User: The target is a MoaD/ThiS family protein from a Candidatus Bathyarchaeota archaeon.

Target sequence: MSVTVKFVGSLRNLTGRGRITLKVDGEKALKEIIDMIIKDFPKTNVLLDPELKNPKPNTLIIVNEKEISVLNGLETIIKDGDEIVFVPVSHGG

Starting antibody Fv, numbered sequentially along each chain: VH: EVQLVQSGAEVKKPGSSVKVSCKASGGSFKDASISWVRQAPGQGLEWMGGYIPVFRTTNYAQKFQGRVTITADESTSTAYMELSSLRSEDTAVYYCARTELYDLGNVYIETYENTYWGQGTLVTVSS VL: DIQMTQSPSSLSASVGDRVTITCRASQSIFDELNWYQQKPGKAPKLLIYDADFLKSGVPSRFSGSGSGTDFTLTISSLQPEDFATYYCQQYYRYTYTFGQGTKLEIK

Predicted starting complex, target first:
Amino acid sequence: MSVTVKFVGSLRNLTGRGRITLKVDGEKALKEIIDMIIKDFPKTNVLLDPELKNPKPNTLIIVNEKEISVLNGLETIIKDGDEIVFVPVSHGG
Amino acid sequence: EVQLVQSGAEVKKPGSSVKVSCKASGGSFKDASISWVRQAPGQGLEWMGGYIPVFRTTNYAQKFQGRVTITADESTSTAYMELSSLRSEDTAVYYCARTELYDLGNVYIETYENTYWGQGTLVTVSS
Amino acid sequence: DIQMTQSPSSLSASVGDRVTITCRASQSIFDELNWYQQKPGKAPKLLIYDADFLKSGVPSRFSGSGSGTDFTLTISSLQPEDFATYYCQQYYRYTYTFGQGTKLEIK
């Protein structure tokens, strides 16, 4: 299956690109997709706290226009043609 | 370095069809997306459609849906755009553009630039 | 389809001027925007990709900025070879809509 992955704003520095495409064998949990990304782009490991296996508070993850907290979090199943977007969240002022 | 060479200028009657070719010289269309863009005299650039290799599908601008067909022949490294039911307002220069796909195995990266453009093909539609 | 609106439609400027061209998307396209330069009789030439990444070989006087719906191309000190028409192009979700263009003319 093919999955589109996007890095918005400053997160583009983790891969050097705003958009990449993954080829994945069968459906996977979002956490597994992130592990695959980290294998090829080690700087993206900052998207998950290694000890907690959670997204950092300053990063939103959107799957098909829905933030993952209204889905199944990191266990959200990613399907063919899905879009995953990593968005930085500013602290304010 | 890849060069894109397009077929020659054509004069067509309203209601007919035109098929423009775009041949990659020094490379292939393997691992590349192909877009077709037209420009009427004195007008801006208008995207018509393109092949999207990561999904193995062709996407068309809504304006051209049903009139445009984009195909490719990998053995000759040639892409084609066919526009049917021609009208005088279809008089334009038609460009092909090739965007490289960088393949890392299970990761594909579109180089978000259209660096290689064909020379353009003038299609004139007149009675 | 996503609409891209450029402003201004045309602009007169002198060599050495700072020039700013804007582009507005009808919906958020994140950073997925290119800037092109086109001279008469030539195919378009890419300047900026992904909103603000300068293409290799393009002079550093060109810069891009913006995200979401509002984007800007800036030429910090205009040169004689910069008189051309400039287009933004979105590439959000594999459609590639152009703005209507901004013609930059010598004053």

Reply: Every structure and effect on binding here is a computed prediction, presumably a fair guess but not a measurement.

User: What does heavy R56D do?

Reply: Heavy Arg56, in CDR-H2, has no steady contact with the target. Predicted binding is about the same, so the starting antibody remains the working design. Aspartate finds no lasting partner either, which probably explains why reversing the charge matters little.

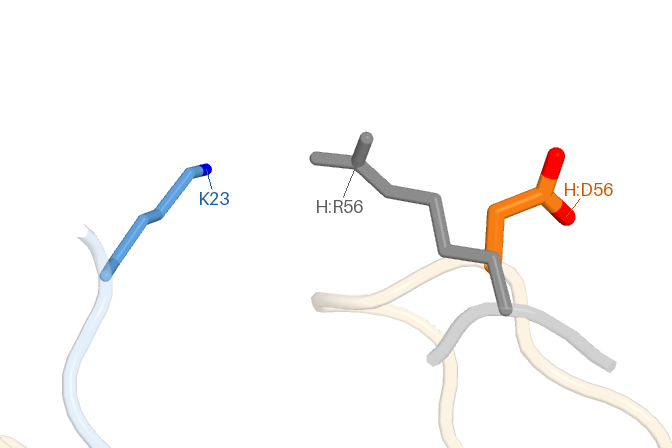
Heavy R56D near target Lys23, with the old side chain gray, the new one orange and the target's residues blue. Here and below, any dashes link polar atoms that lie close in one sampled model; the description keeps to bonds found in a majority of the models.

User: And light F30L?

Reply: Light Phe30, in CDR-L1, rests against target Val8 and Val85. The mutation is predicted to improve binding and enters the working design. Leucine keeps only the Val8 contact. A smaller hydrophobic group may fit this strand surface more comfortably, though the contacts alone do not explain the gain.

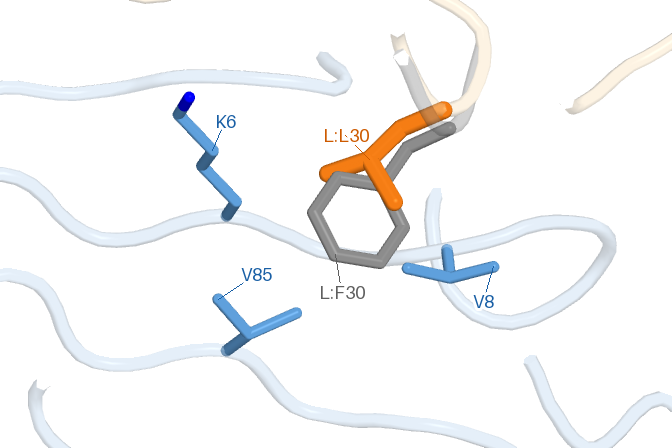
Light F30L with target Lys6, Val8 and Val85.

User: What about heavy E113R?

Reply: Heavy Glu113, in CDR-H3, forms a salt bridge with target Arg17. Predicted affinity falls sharply, so glutamate stays. The mutant cannot be placed reliably on the target, plausibly because an attractive pair becomes two repelling positive charges.

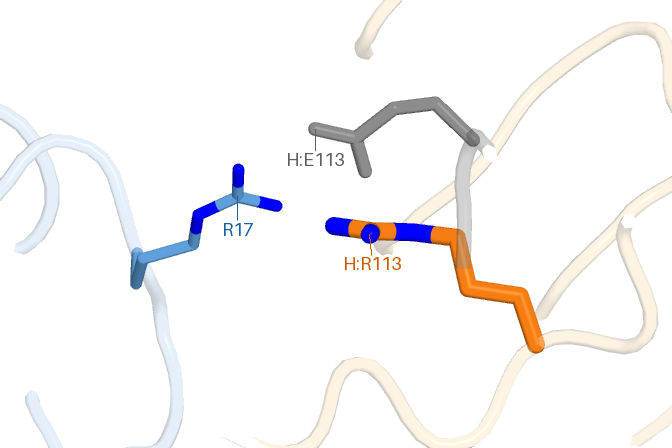
Heavy E113R overlaid on the working design's pose, with target Arg17.

User: Suppose heavy V107I, light Y91T and light R93T come together.

Reply: Heavy Val107, in CDR-H3, touches target Ile20, Asp40 and Phe41. In CDR-L3, light Tyr91 lies against target Arg19 and makes a backbone hydrogen bond to it, while light Arg93 forms salt bridges with target Glu65 and Glu83. The result is a predicted gain, and all three mutations are carried forward.

Heavy Ile107 adds target Leu22, light Thr91 keeps just the backbone bond, and light Thr93 gives up both bridges and only grazes target Arg19. Isoleucine may better fill the hydrophobic patch between strand and helix, but this mutant cannot assign the credit.

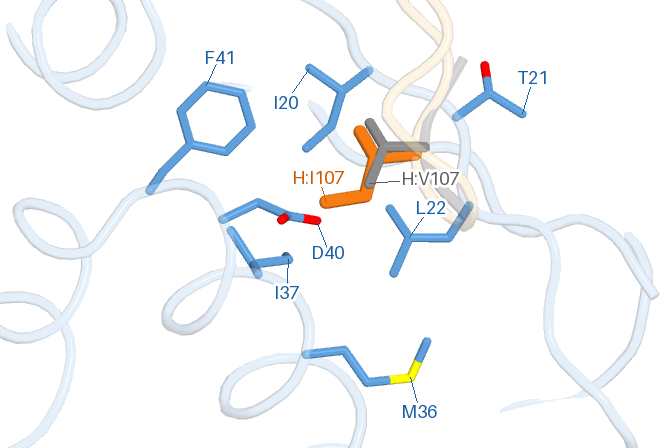
Heavy V107I with target Ile20, Leu22, Asp40 and Phe41.

User: How does light Y92I fare?

Reply: Light Tyr92, in CDR-L3, leans on target Lys6 and makes backbone hydrogen bonds to target Lys6 and Arg19. The predicted loss is large, and tyrosine stays. Isoleucine holds Lys6 but drops the Arg19 bond, while light Glu32 loses its salt bridge to target Lys6 and light Phe53 leaves target Arg12. Replacing the flat ring with a branched side chain may unsettle the neighboring loops.

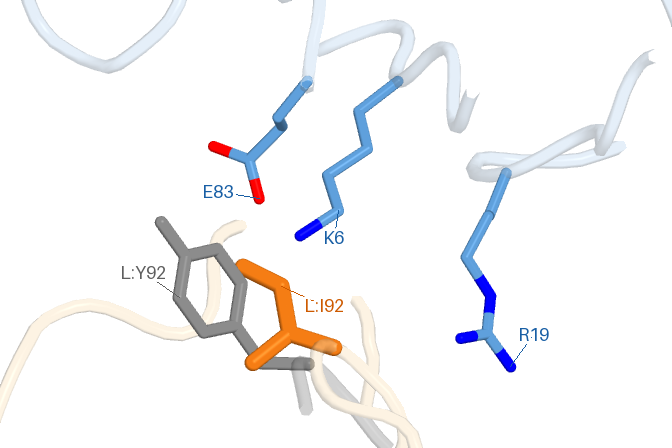
Light Y92I with target Lys6, Arg19 and Glu83.

User: What happens with light T91D?

Reply: Light Thr91 has only its backbone bond to target Arg19. Aspartate is predicted to impair binding severely and is not kept. It retains that bond and adds a salt bridge to Arg19, but packing is lost between heavy Phe55 and target Ser2, heavy Ile107 and target Leu22, and light Tyr94 and target Arg19. Shielding a charge from water here may cost more than the bridge repays.

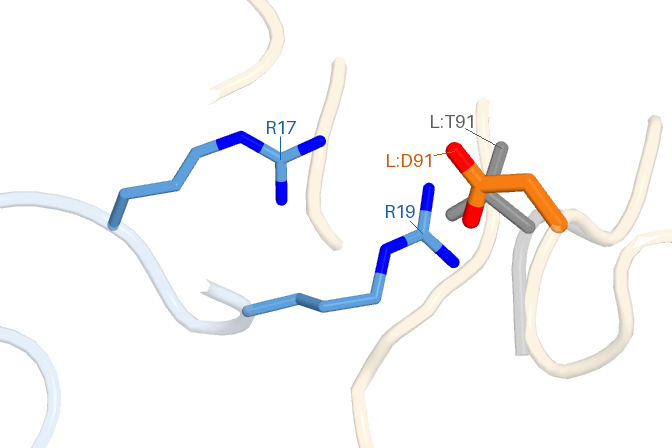
Light T91D with target Arg17 and Arg19.

User: And light T91Y, which restores the original residue?

Reply: The starting point is again threonine's backbone bond to target Arg19. Predicted affinity falls, so threonine stays. Tyrosine makes the same bond, leaving its bulk as a possible cause. This reversal suggests that light Y91T contributes to the earlier triple mutant's gain.

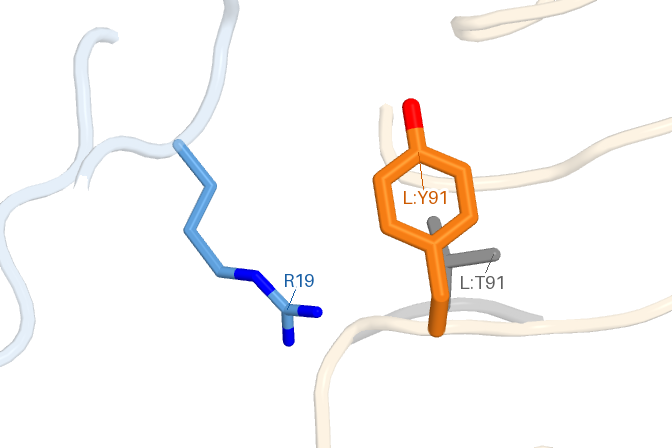
Light T91Y with target Arg19.

User: What does heavy Y108K do?

Reply: Heavy Tyr108, in CDR-H3, pairs backbone to backbone with target Thr21 and lies against target Lys23. A large predicted loss leaves the working design unchanged. No dependable binding arrangement emerges. Lysine probably sacrifices the ring's packing while setting a positive charge beside the target's own.

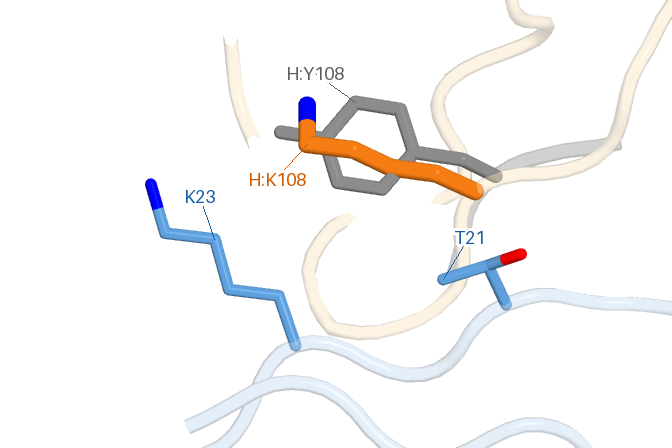
Heavy Y108K with target Thr21 and Lys23.

User: How about light D31E?

Reply: Light Asp31, in CDR-L1, hydrogen-bonds to the backbone of target Gly9 and meets target Arg12 through packing and a salt bridge. Predicted affinity rises, and the mutation joins the working design. Glutamate keeps the hydrogen bond and packing without the bridge, and light Tyr49 now touches target Arg17. The extra length may let the light chain settle more favorably.

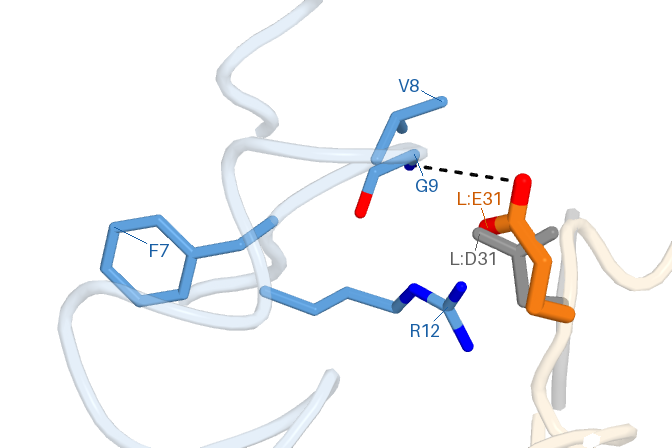
Light D31E with target Phe7, Val8, Gly9 and Arg12.

User: What if heavy F55T, light Y49Q and light Y96E are combined?

Reply: Heavy Phe55, in CDR-H2, covers target Ser2, Thr21 and Lys23. Light Tyr49, in the framework, touches target Arg17, and light Tyr96, in CDR-L3, hydrogen-bonds to target Arg19. The combination is predicted to impair binding greatly and is dropped. Its placement on the target is uncertain. Removing three rings probably strips away much of the contact surface, but no single mutation can be blamed.

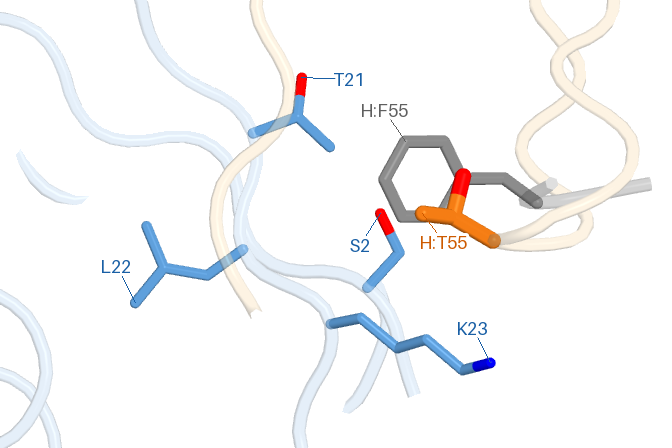
Heavy F55T with target Ser2, Thr21, Leu22 and Lys23.

User: And heavy L104R?

Reply: Heavy Leu104, in CDR-H3, sits against target Asp40 and Phe41. Predicted affinity is essentially unchanged, and leucine stays. Arginine only brushes Asp40, suggesting that leucine's packing at this helix end is dispensable.

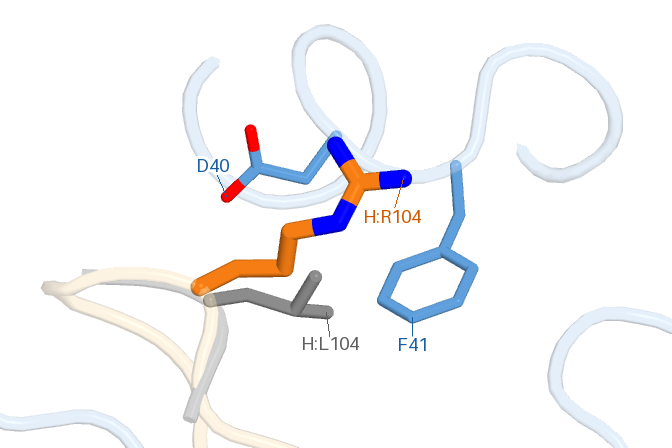
Heavy L104R with target Asp40 and Phe41.

User: What about heavy L104R together with heavy T99L and light T95V?

Reply: Heavy Leu104 has those same contacts, while heavy Thr99 in CDR-H3 and light Thr95 in CDR-L3 have no steady ones. This brings a predicted loss, and none is kept. Heavy Arg104 hydrogen-bonds to the backbone of target Asp40 and touches target Phe41, and the other two still make no lasting contact. Since the arginine alone is neutral, the threonine replacements or their interplay with it are the likely cause, perhaps through loop shape.

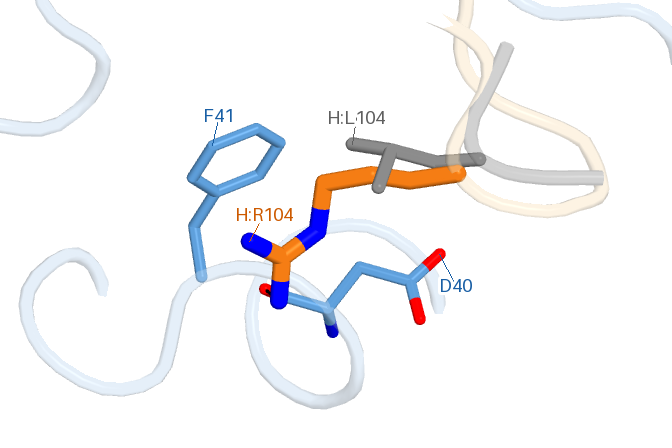
Heavy L104R in the triple mutant, with target Asp40 and Phe41.

User: How does light Y92R fare?

Reply: Light Tyr92 now contacts target Lys6 through packing and a backbone hydrogen bond. Predicted affinity falls, so tyrosine remains. Arginine keeps both contacts and adds a salt bridge to target Glu83, but brings its charge close to Lys6. Repulsion may offset the bridge, and the isoleucine mutant also suggests that the ring matters.

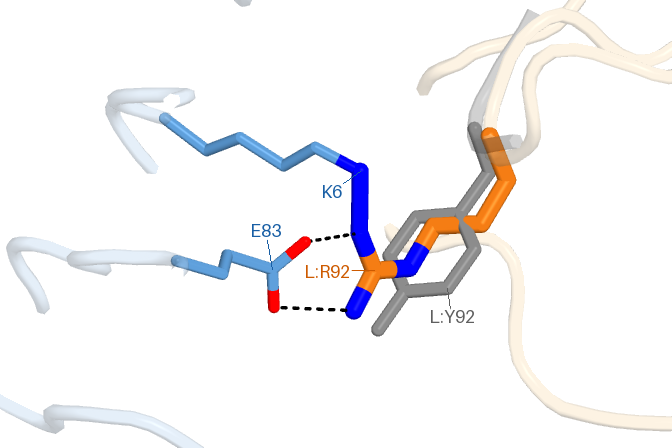
Light Y92R with target Lys6 and Glu83.

User: What comes of heavy F55Y, light Y49E and light T93F?

Reply: Heavy Phe55 covers target Ser2, Thr21 and Lys23, light Tyr49 touches target Arg17, and light Thr93 grazes target Arg19. The predicted loss is steep, and the set is discarded. Heavy Tyr55 engages only target Lys23, adding a hydrogen bond, while light Glu49 and Phe93 have no stable partners. Light Tyr94 also loses target Arg19 and Thr21. New salt bridges elsewhere apparently cannot replace these contacts, though each mutation's share is unknown.

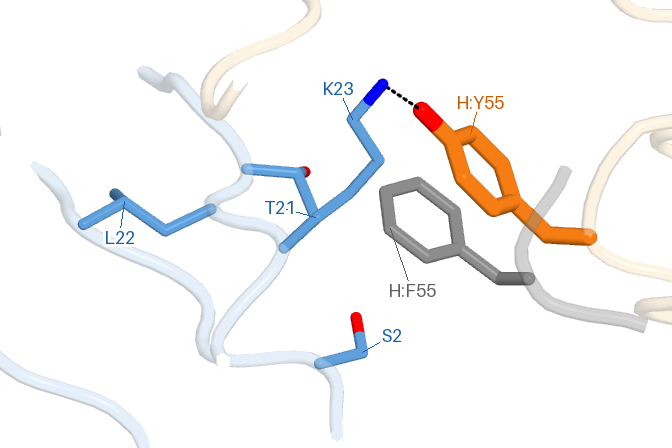
Heavy F55Y with target Ser2, Thr21, Leu22 and Lys23.

User: And heavy E110D?

Reply: Heavy Glu110, in CDR-H3, forms a salt bridge with target Arg19. Predicted affinity falls a long way, so glutamate is retained. Aspartate keeps the bridge and adds a backbone hydrogen bond to target Arg17, so the contacts do not explain the loss. Its shorter reach might strain the loop.

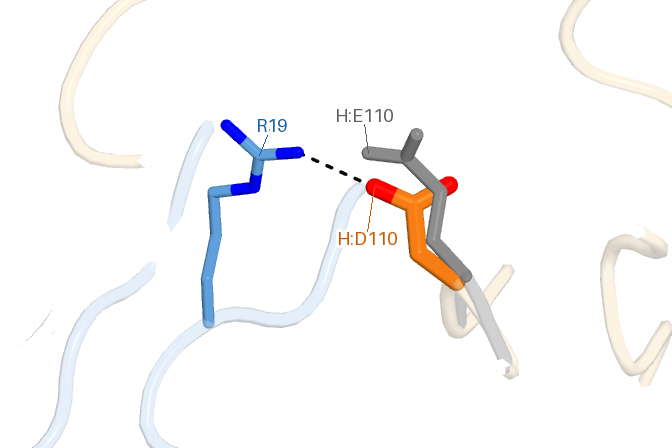
Heavy E110D with target Arg19.

User: How about light L30Y, F53Y and T91H?

Reply: Light Leu30 touches target Lys6 and Val8, light Phe53 in CDR-L2 rests on target Arg12, and light Thr91 has its backbone bond to target Arg19. The trio is predicted to impair binding and is not adopted. Light Tyr30 keeps only target Val8, light Tyr53 skims target Arg12 and Asn13, and light His91 preserves the bond. All three are larger and may fit less well, but their effects cannot be separated.

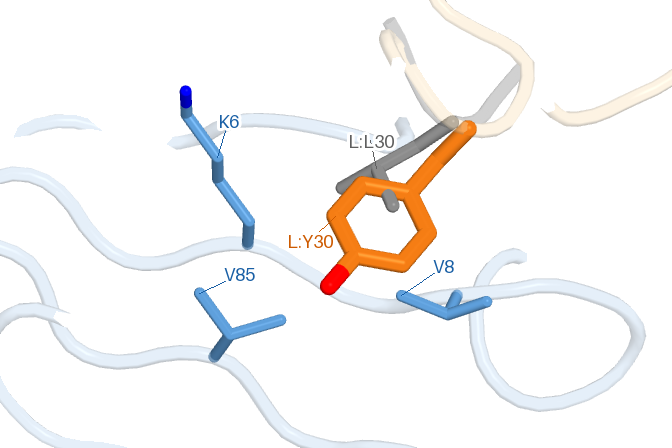
Light L30Y with target Lys6, Val8 and Val85.

User: What do light Y49E, F53E and Y94Q do?

Reply: Light Tyr49 and Phe53 lie against target Arg17 and Arg12, respectively. Light Tyr94, in CDR-L3, touches target Arg19 and hydrogen-bonds to target Thr4 and Thr21. There is a large predicted loss, and the working design stands. Light Glu49 forms a salt bridge with target Arg17, but light Glu53 and Gln94 have no steady contacts. Taken together, the rings seem to offer these arginines more than added negative charge does.

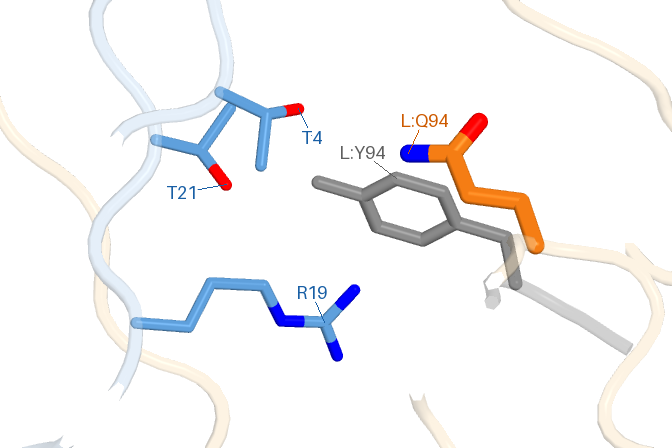
Light Y94Q with target Thr4, Arg19 and Thr21.

User: Which design is best overall?

Reply: It carries heavy V107I and light F30L, D31E, Y91T and R93T. Its predicted binding is far better than the starting antibody's, and its interface is modelled with confidence.

Final sequence: VH: EVQLVQSGAEVKKPGSSVKVSCKASGGSFKDASISWVRQAPGQGLEWMGGYIPVFRTTNYAQKFQGRVTITADESTSTAYMELSSLRSEDTAVYYCARTELYDLGNIYIETYENTYWGQGTLVTVSS VL: DIQMTQSPSSLSASVGDRVTITCRASQSILEELNWYQQKPGKAPKLLIYDADFLKSGVPSRFSGSGSGTDFTLTISSLQPEDFATYYCQQTYTYTYTFGQGTKLEIK

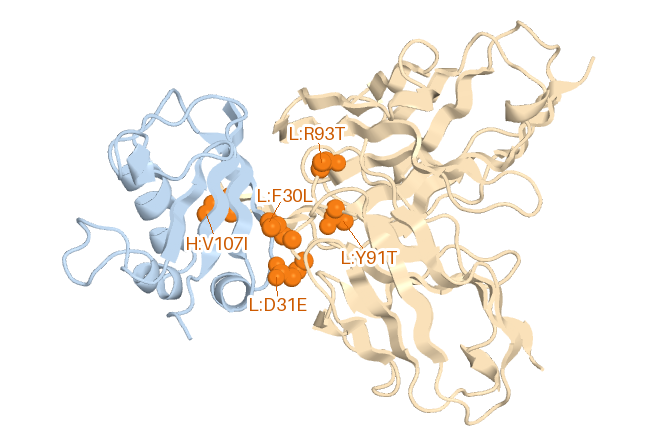
The final complex, with the target pale blue, the binder pale orange and the side chains that differ from the start as orange spheres.

User: What does this target want from a binder?

Reply: The predictions favor a CDR-H3 that pairs with the target's strand, through the backbones of heavy Asn106 and Tyr108, and lays hydrophobic side chains, heavy Ile107 and Ile109, over target Ile20 and Phe41.

They also favor well-placed acids around the target's basic residues: heavy Glu113 at target Arg17, heavy Glu110 at target Arg19, light Glu32 at target Lys6, and light Glu31 near target Gly9 and Arg12. Glutamate is preferred to aspartate at heavy 110 and light 31.

Aromatic rings are favored at heavy 108 and light 92 and, on the weaker evidence of combined mutants, at heavy 55 and light 49, 53, 94 and 96. Leucine suits light 30, and small, neutral threonine suits light 91. Heavy 56 and 104 each tolerate the replacement tried.

The predictions argue against placing positive charges beside target Lys6, Arg17 or Lys23, putting bulk or an acid at light 91, and trading ring packing for extra salt bridges.